The target is COW57_00885, a UPF0102 family protein from Candidatus Roizmanbacteria. Its binding site runs along one face of a helix and takes in the neighbouring strands and a loop.

Target sequence: MSLQSVGHRGEQLAQHYLTSLGFSIKECNYRTKLGEMDIIALKGGKLYFCEVKTRIGDLHGKPYEAVTYRKLQHIRRVAQAYLLQNSIKNSKLSLQVISIELLPSVGVKKIKMYEVI

The starting design is an 87-residue minibinder: MLKLTDEVKEAVREEVKERGKGSNVTMNGIPDGDILSVLVRIPRKEGAESTEFMVFEVIEDKDGNLEVALAFKYPIPNEELDAAEAQ

The two are predicted to dock like this:
């Protein structure tokens, strides 16, 4: 039952999408007192902190919206908490949004990864 | 604890073949509780701009039989894949 939710399906798809692009998944649903991060992935020695935004692409579907400055700062603090908790130093961070538009069937209308600076 | 065993791979390969995609594919498994989610990369077709990926969900029923269902299919532009592999 819960495996059929739109949010869960989107996060699972995002993990596969990252894997198909050569990323290693390090964490899913990472939680801190400062907030949470949907996916933390590694590629080429660089850490990618990914938010997954999923919606069903019906007639009322909306495109990806830009991340606000306040949300960006929040994501950065969660990323820094991860680095500290795992004793990772001098690592470059990349903040990513994975935007997913699902069709009602098994098709994926759109899946795209966007860097948010 | 379903794993990407040879038996699971063959069951997924049969589903891919039934959809006309051939059987020369690569697979990765991601566990999700009692479900094994299997990513399949379909070999590039000559002249295509994108590579097709399919995600199958695999469960084991009470009798030990594998049930395989297609959950997602999506293209990734070959330019994007090539850029990613160059890293």
């Amino acid at each position: 039952m819960s495996l059929q939710s739109v949010g869960h399906r989107g996060e699972q798809l995002a993990q596969h999408y990252l894997t198909s692009l050569g990323f290693s998944i390090k964490e899913c649903n990472y939680r801190t007192k400062l907030g949470e991060m949907d996916i933390i992935a590694l590629k080429g020695g660089k850490l990618y902190f990914c938010e997954v935004k999923t919606r069903i692409g019906d007639l009322h579907g909306k495109p990806y919206e830009a991340v606000t400055y306040r949300k960006l700062q929040h994501i950065r603090r969660v990323a820094q908490a991860y680095l500290l908790q795992n004793s990772i130093k001098n690592s470059k961070l990349s903040l990513q949004v994975i935007s997913i538009e699902l069709l009602p069937s098994v098709g994926v209308k759109k899946i795209k990864m966007y860097e948010v600076i | 604890m379903l794993k990407l065993t040879d038996e699971v791979k063959e069951a997924v390969r049969e589903e891919v073949k039934e959809r006309g995609k051939g059987s020369n594919v690569t697979m990765n498994g991601i566990p999700d509780g009692d479900i094994l989610s299997v990513l399949v990369r379909i070999p590039r077709k000559e002249g295509a701009e994108s590579t097709e990926f399919m995600v199958f969900e695999v469960i084991e029923d009470k009798d030990g039989n594998l049930e395989v269902a297609l959950a997602f299919k999506y293209p990734i532009p070959n330019e994007e894949l090539d850029a990613a592999e160059a890293q």

All structures and substitution effects described here are computed, not measured. Each mutant is built on and compared with the best design so far, and its substitutions carry forward only where stated.

## Mutant 1: N28H+Y74F

Binder N28, on strand 1, rests against target T19, while Y74, on strand 4, lies among target L13, Y17, V108 and I111. The mutant is predicted to bind worse than the starting design. H28 keeps its contact, F74 trades target I111 for H16, and binder F72 loses target V108. Looser packing along strand 4 may be responsible.

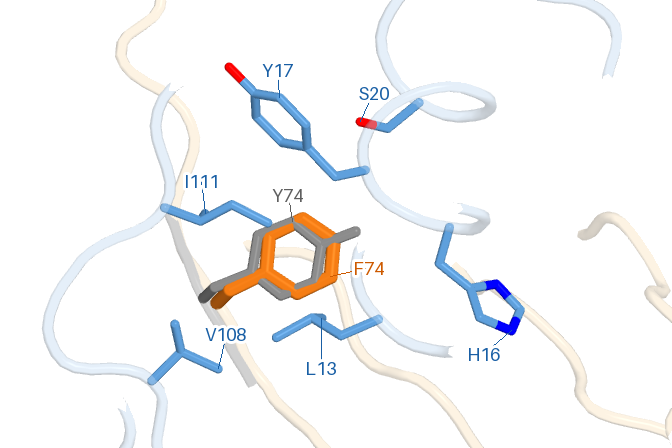
Y74F beside target L13, H16, Y17, V108 and I111, with the old side chain gray, the new one orange and target residues blue. Throughout, dashed lines are the polar contacts of just the one model drawn; only those that persist from model to model count as bonds in the text.

## Mutant 2: I35Y+L70F+Y74M

Binder I35, on strand 2, has no steady target contact, L70 meets target V106, and Y74 occupies the patch around target L13. Predicted binding is worse. Y35 finds no partner, F70 only grazes target V106, and M74 adds target H16. Despite gains elsewhere, binder L39 loses target T19 and S20, and F72 loses target V108, suggesting that the sheet sits differently.

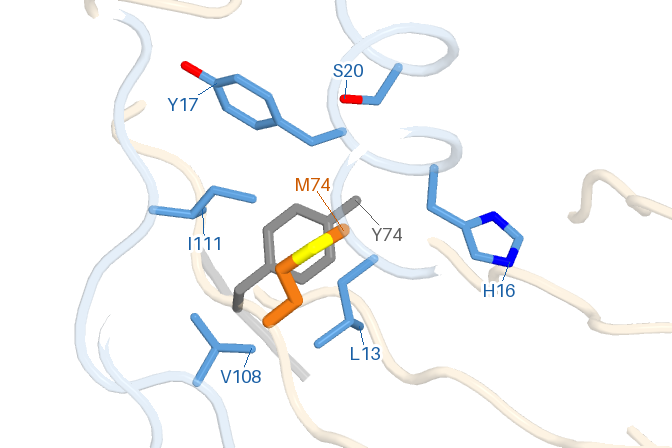
Y74M among target L13, H16, Y17, V108 and I111.

## Mutant 3: V55I+A71L+E80L

Binder V55 touches target H16, and A71 makes a backbone hydrogen bond to target R9. E80, on helix 2, touches target L21 and hydrogen-bonds to target Y17. This combination is predicted to bind worse. I55 adds target L13, but both leucines offer only packing, and binder K73 loses its backbone bond to target V108. The lost hydrogen bonds plausibly outweigh the added hydrophobic surface.

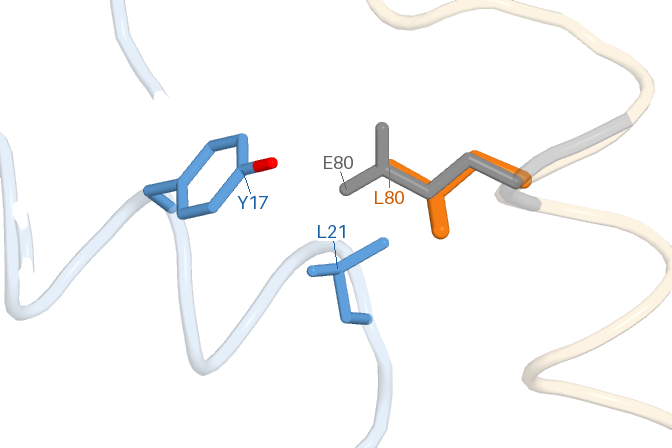
E80L beside target Y17 and L21.

## Mutant 4: K73I

On strand 4, binder K73 pairs its backbone with target V106 and V108 and leans on the former. The mutant is predicted to bind about as well. Isoleucine preserves these contacts, probably because backbone pairing needs no lysine charge.

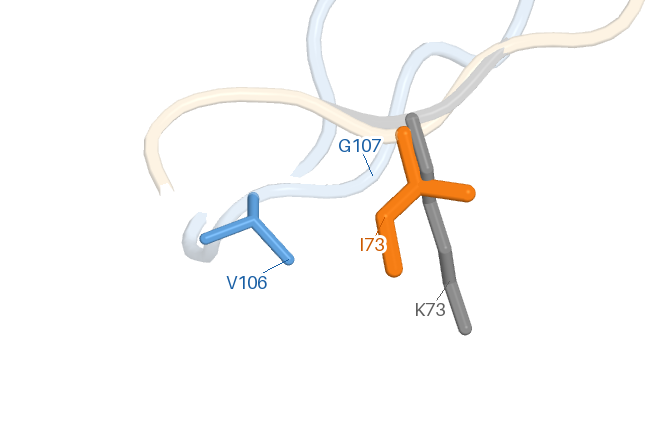
K73I next to target V106 and G107.

## Mutant 5: N28H+K73I+Y74F

Here mutants 1 and 4 are combined, at positions facing target T19, the V106 loop and the L13 patch. The result is predicted to bind better and becomes the best design so far. Contacts hardly change, except that F74 lacks target I111. Strand-favouring isoleucine might steady its aromatic neighbours, since binder F72 now keeps target V108, but the contacts do not explain the gain.

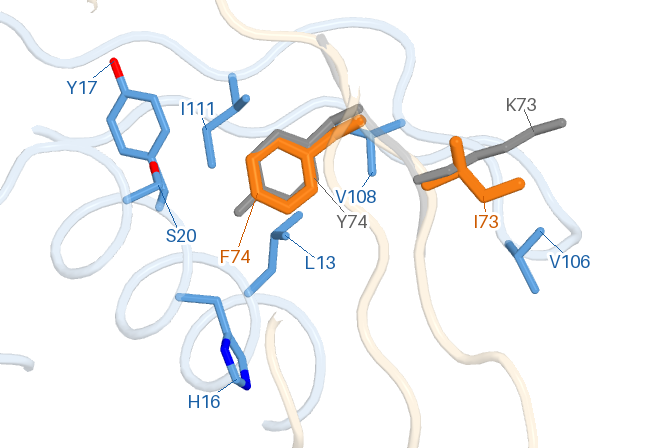
Y74F and K73I with target L13, Y17, V106, V108 and I111.

## Mutant 6: I30V+V55F

Binder I30, on strand 1, covers target Q15 and H16, and V55 meets the same histidine from strand 3. The pair is predicted to bind far worse. The binder cannot be placed reliably, so its new contacts are unknown. Phenylalanine may crowd the helix, or valine may leave a gap.

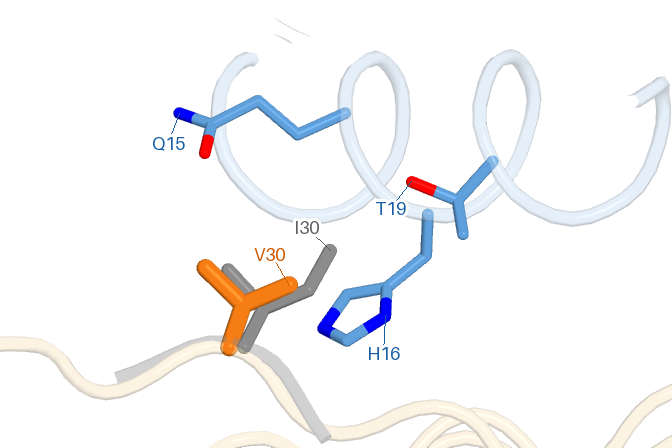
I30V near target Q15, H16 and T19.

## Mutant 7: E57D

Binder E57, on strand 3, only brushes target Q4. Shortening it leaves predicted binding about the same. D57 has no steady contact, although binder S37 gains packing against target Q12. The glutamate was probably contributing little.

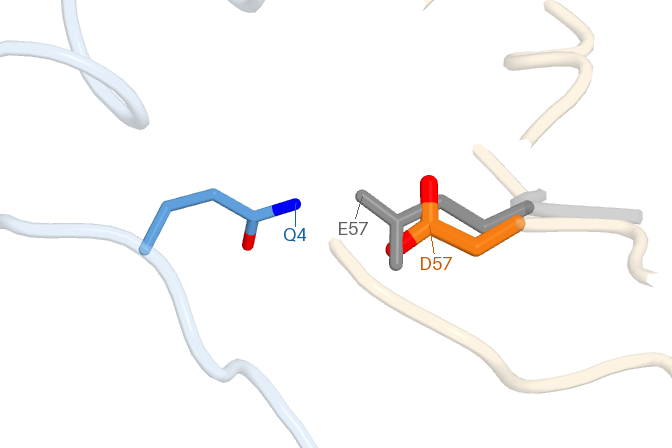
E57D near target Q4.

## Mutant 8: P75E

Binder P75, on strand 4, makes marginal contact with target V108. With glutamate there, the design is predicted to bind better, and P75E joins the best design so far. E75 has no steady target partner, while binder D32 gains a hydrogen bond to target Q4. The benefit may be indirect: proline lacks a backbone NH and often suits strands poorly.

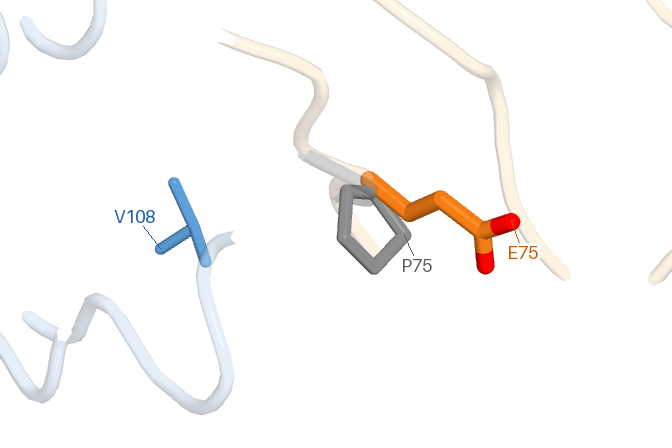
P75E beside target V108.

## Mutant 9: F72Y+I73N

Binder F72 nestles among target R9, L13, L102 and V108, and I73 pairs with the target loop. This mutant is predicted to bind far worse. Y72 keeps only target L13 and hydrogen-bonds to target H16, while N73 loses the backbone pairing. Added polarity seems to dislodge the strand, though either substitution could be the cause.

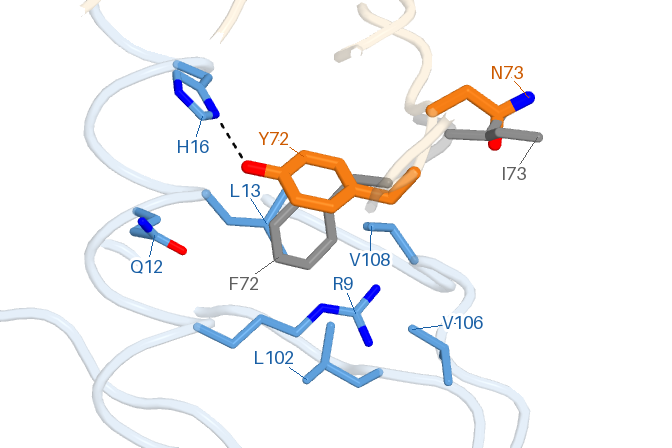
F72Y and I73N with target R9, L13, H16, L102, V106 and V108.

## Mutant 10: D32M

From strand 1, binder D32 hydrogen-bonds to target Q4 and H8. Predicted binding is essentially unchanged. M32 lies against target Q12 and Q15 instead, and binder F74 loses target Y17. New packing appears to roughly offset the losses.

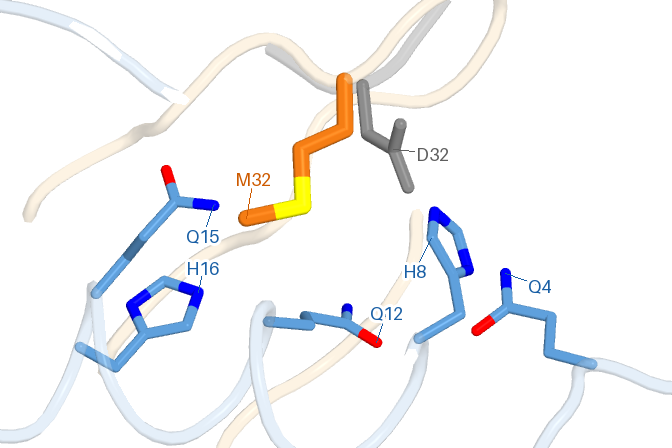
D32M among target Q4, H8, Q12 and Q15.

## Mutant 11: E57D

This substitution returns with P75E present, where binder E57 skims target S2, Q4 and Q12. The mutant is predicted to bind no better or worse. D57 again lacks a steady partner, and binder F74 loses target Y17. Such glancing glutamate contacts seem dispensable.

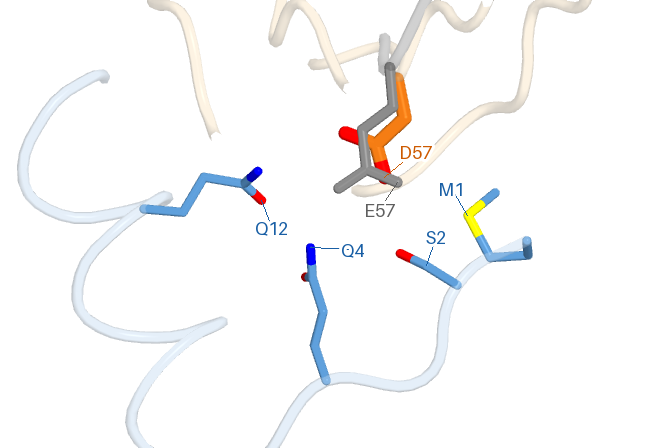
E57D near target M1, S2, Q4 and Q12.

## Mutant 12: F72L+A84G

Binder F72 spans the target's helix and loop, while A84, on helix 2, touches target L21 and bonds through its backbone to target K43. The design is predicted to bind far worse. L72 reaches only target L13, and G84 keeps the bond but loses the packing. Both remove hydrophobic bulk, and glycine may also loosen the helix.

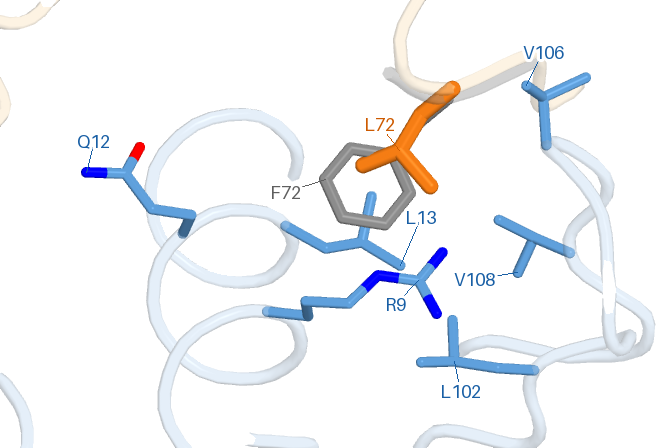
F72L among target R9, L13, L102 and V108.

## Mutant 13: S37N

Binder S37, on strand 2, hydrogen-bonds to target Q12 and H16. The asparagine version is predicted to bind worse. N37 touches the histidine but makes neither bond, and binder I30 loses target Q15 and H16. The larger side chain probably fits poorly where sheet meets helix.

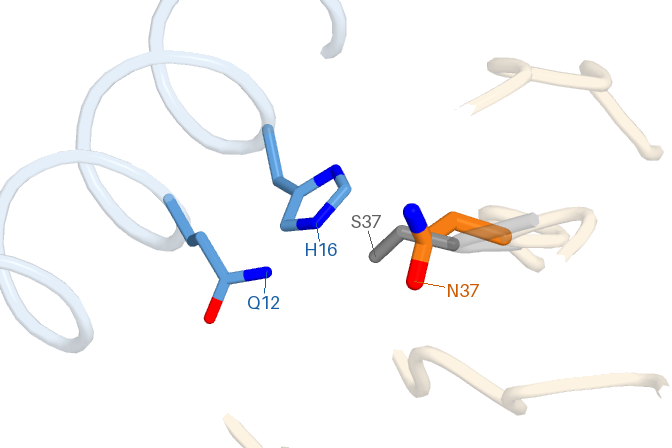
S37N beside target Q12 and H16.

## Mutant 14: A84E

Binder A84 sits against target L21, its backbone bonded to target K43. Glutamate makes predicted binding worse. E84 keeps both contacts and adds a salt bridge to that lysine, but binder D32 and S37 lose hydrogen bonds to target Q4 and Q12, respectively. The local gain may not repay these distant losses.

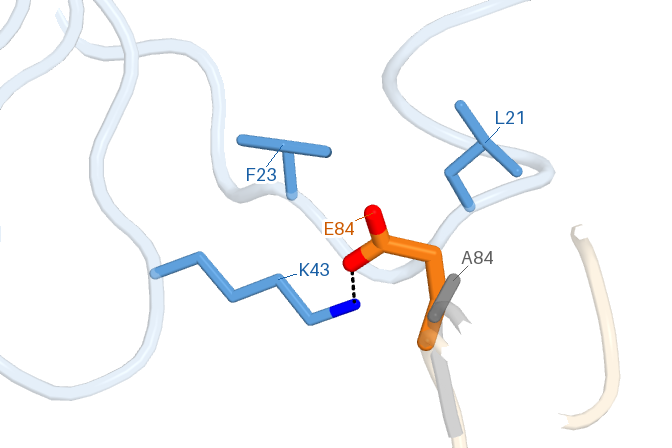
A84E with target L21, F23 and K43.

## Mutant 15: I73V

Binder I73 pairs with the target loop and touches target V106. The mutant is predicted to bind similarly. V73 gives up that packing but retains the backbone bonds, suggesting that they matter more.

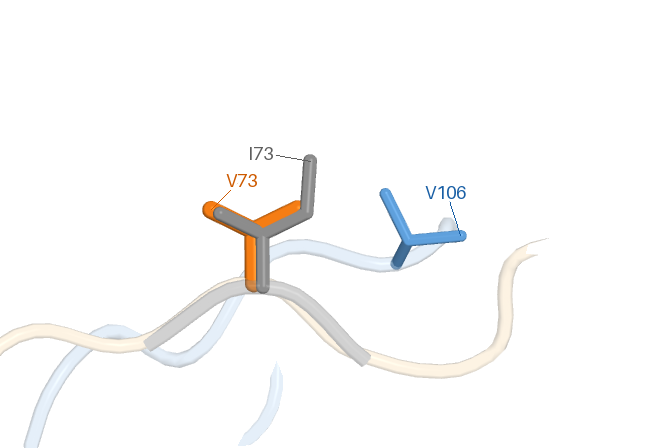
I73V next to target V106.

## Mutant 16: F53Q+A71L

Binder F53, on strand 3, covers target S20, and A71 lightly touches target R9 and V106. Predicted binding is far worse. Q53 and binder R41 now hydrogen-bond to target S20, L71 remains at the fringe, and bonds to target Q4 and Q12 disappear. Lost aromatic packing or added bulk could be responsible; A71L also appeared in mutant 3, but never alone.

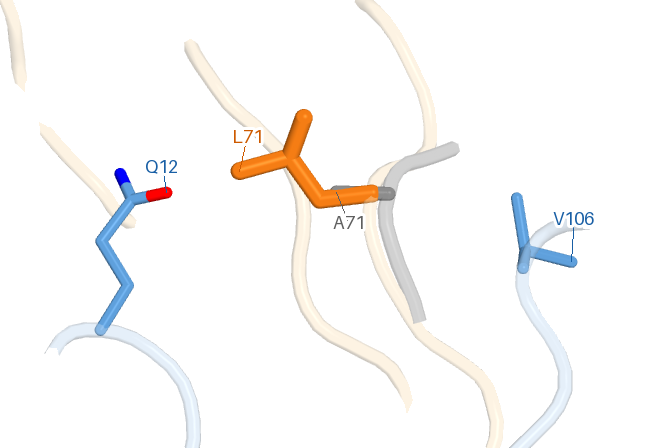
A71L near target Q12 and V106.

## Mutant 17: D32M+E57D

Binder D32 bonds to target Q4 and H8, while E57 grazes target S2, Q4 and Q12. The double mutant is predicted to bind better, and both substitutions are kept. M32 lies along target Q12 and Q15, D57 hydrogen-bonds to target Q12, and binder F72 also touches that glutamine. Each substitution was neutral alone, so methionine may help position it for aspartate.

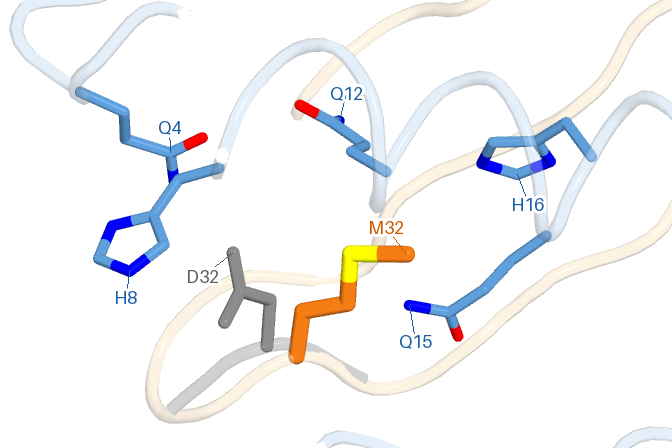
D32M with target Q4, H8, Q12, Q15 and H16.

## What the target wants

The overall best design carries N28H+D32M+E57D+K73I+Y74F+P75E. It has a confidently modelled interface and is predicted to bind far better than the start.

Final sequence: MLKLTDEVKEAVREEVKERGKGSNVTMHGIPMGDILSVLVRIPRKEGAESTEFMVFDVIEDKDGNLEVALAFIFEIPNEELDAAEAQ

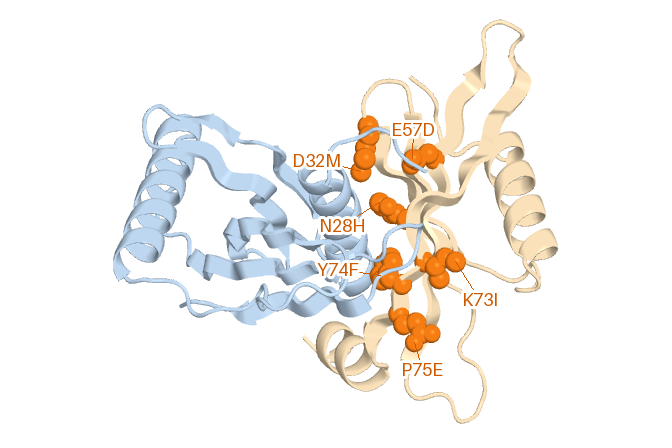
The final complex, with the target pale blue, the binder pale orange and side chains that differ from the start as orange spheres.

The predictions favor a hydrophobic binder strand 4: phenylalanine at 72 reaching target L13, L102 and V108, and a residue at 73, such as isoleucine or valine, that preserves backbone pairing with the loop. H28 and F74 are favored as a set with I73, and glutamate is preferred to proline at 75.

Against the target helix, they favor a small hydrogen-bonding serine at binder position 37, packing from I30, L39, F53 and V55, and M32 together with D57 around target Q12. On binder helix 2, the favored design retains E80 and A84.

The predictions argue against asparagine at binder position 37 and glutamate at 84. With less certainty, because these substitutions came in combinations, they also disfavor shrinking I30 or F72, adding polarity at 53, 72 or 73, and adding bulk at 55 or 71.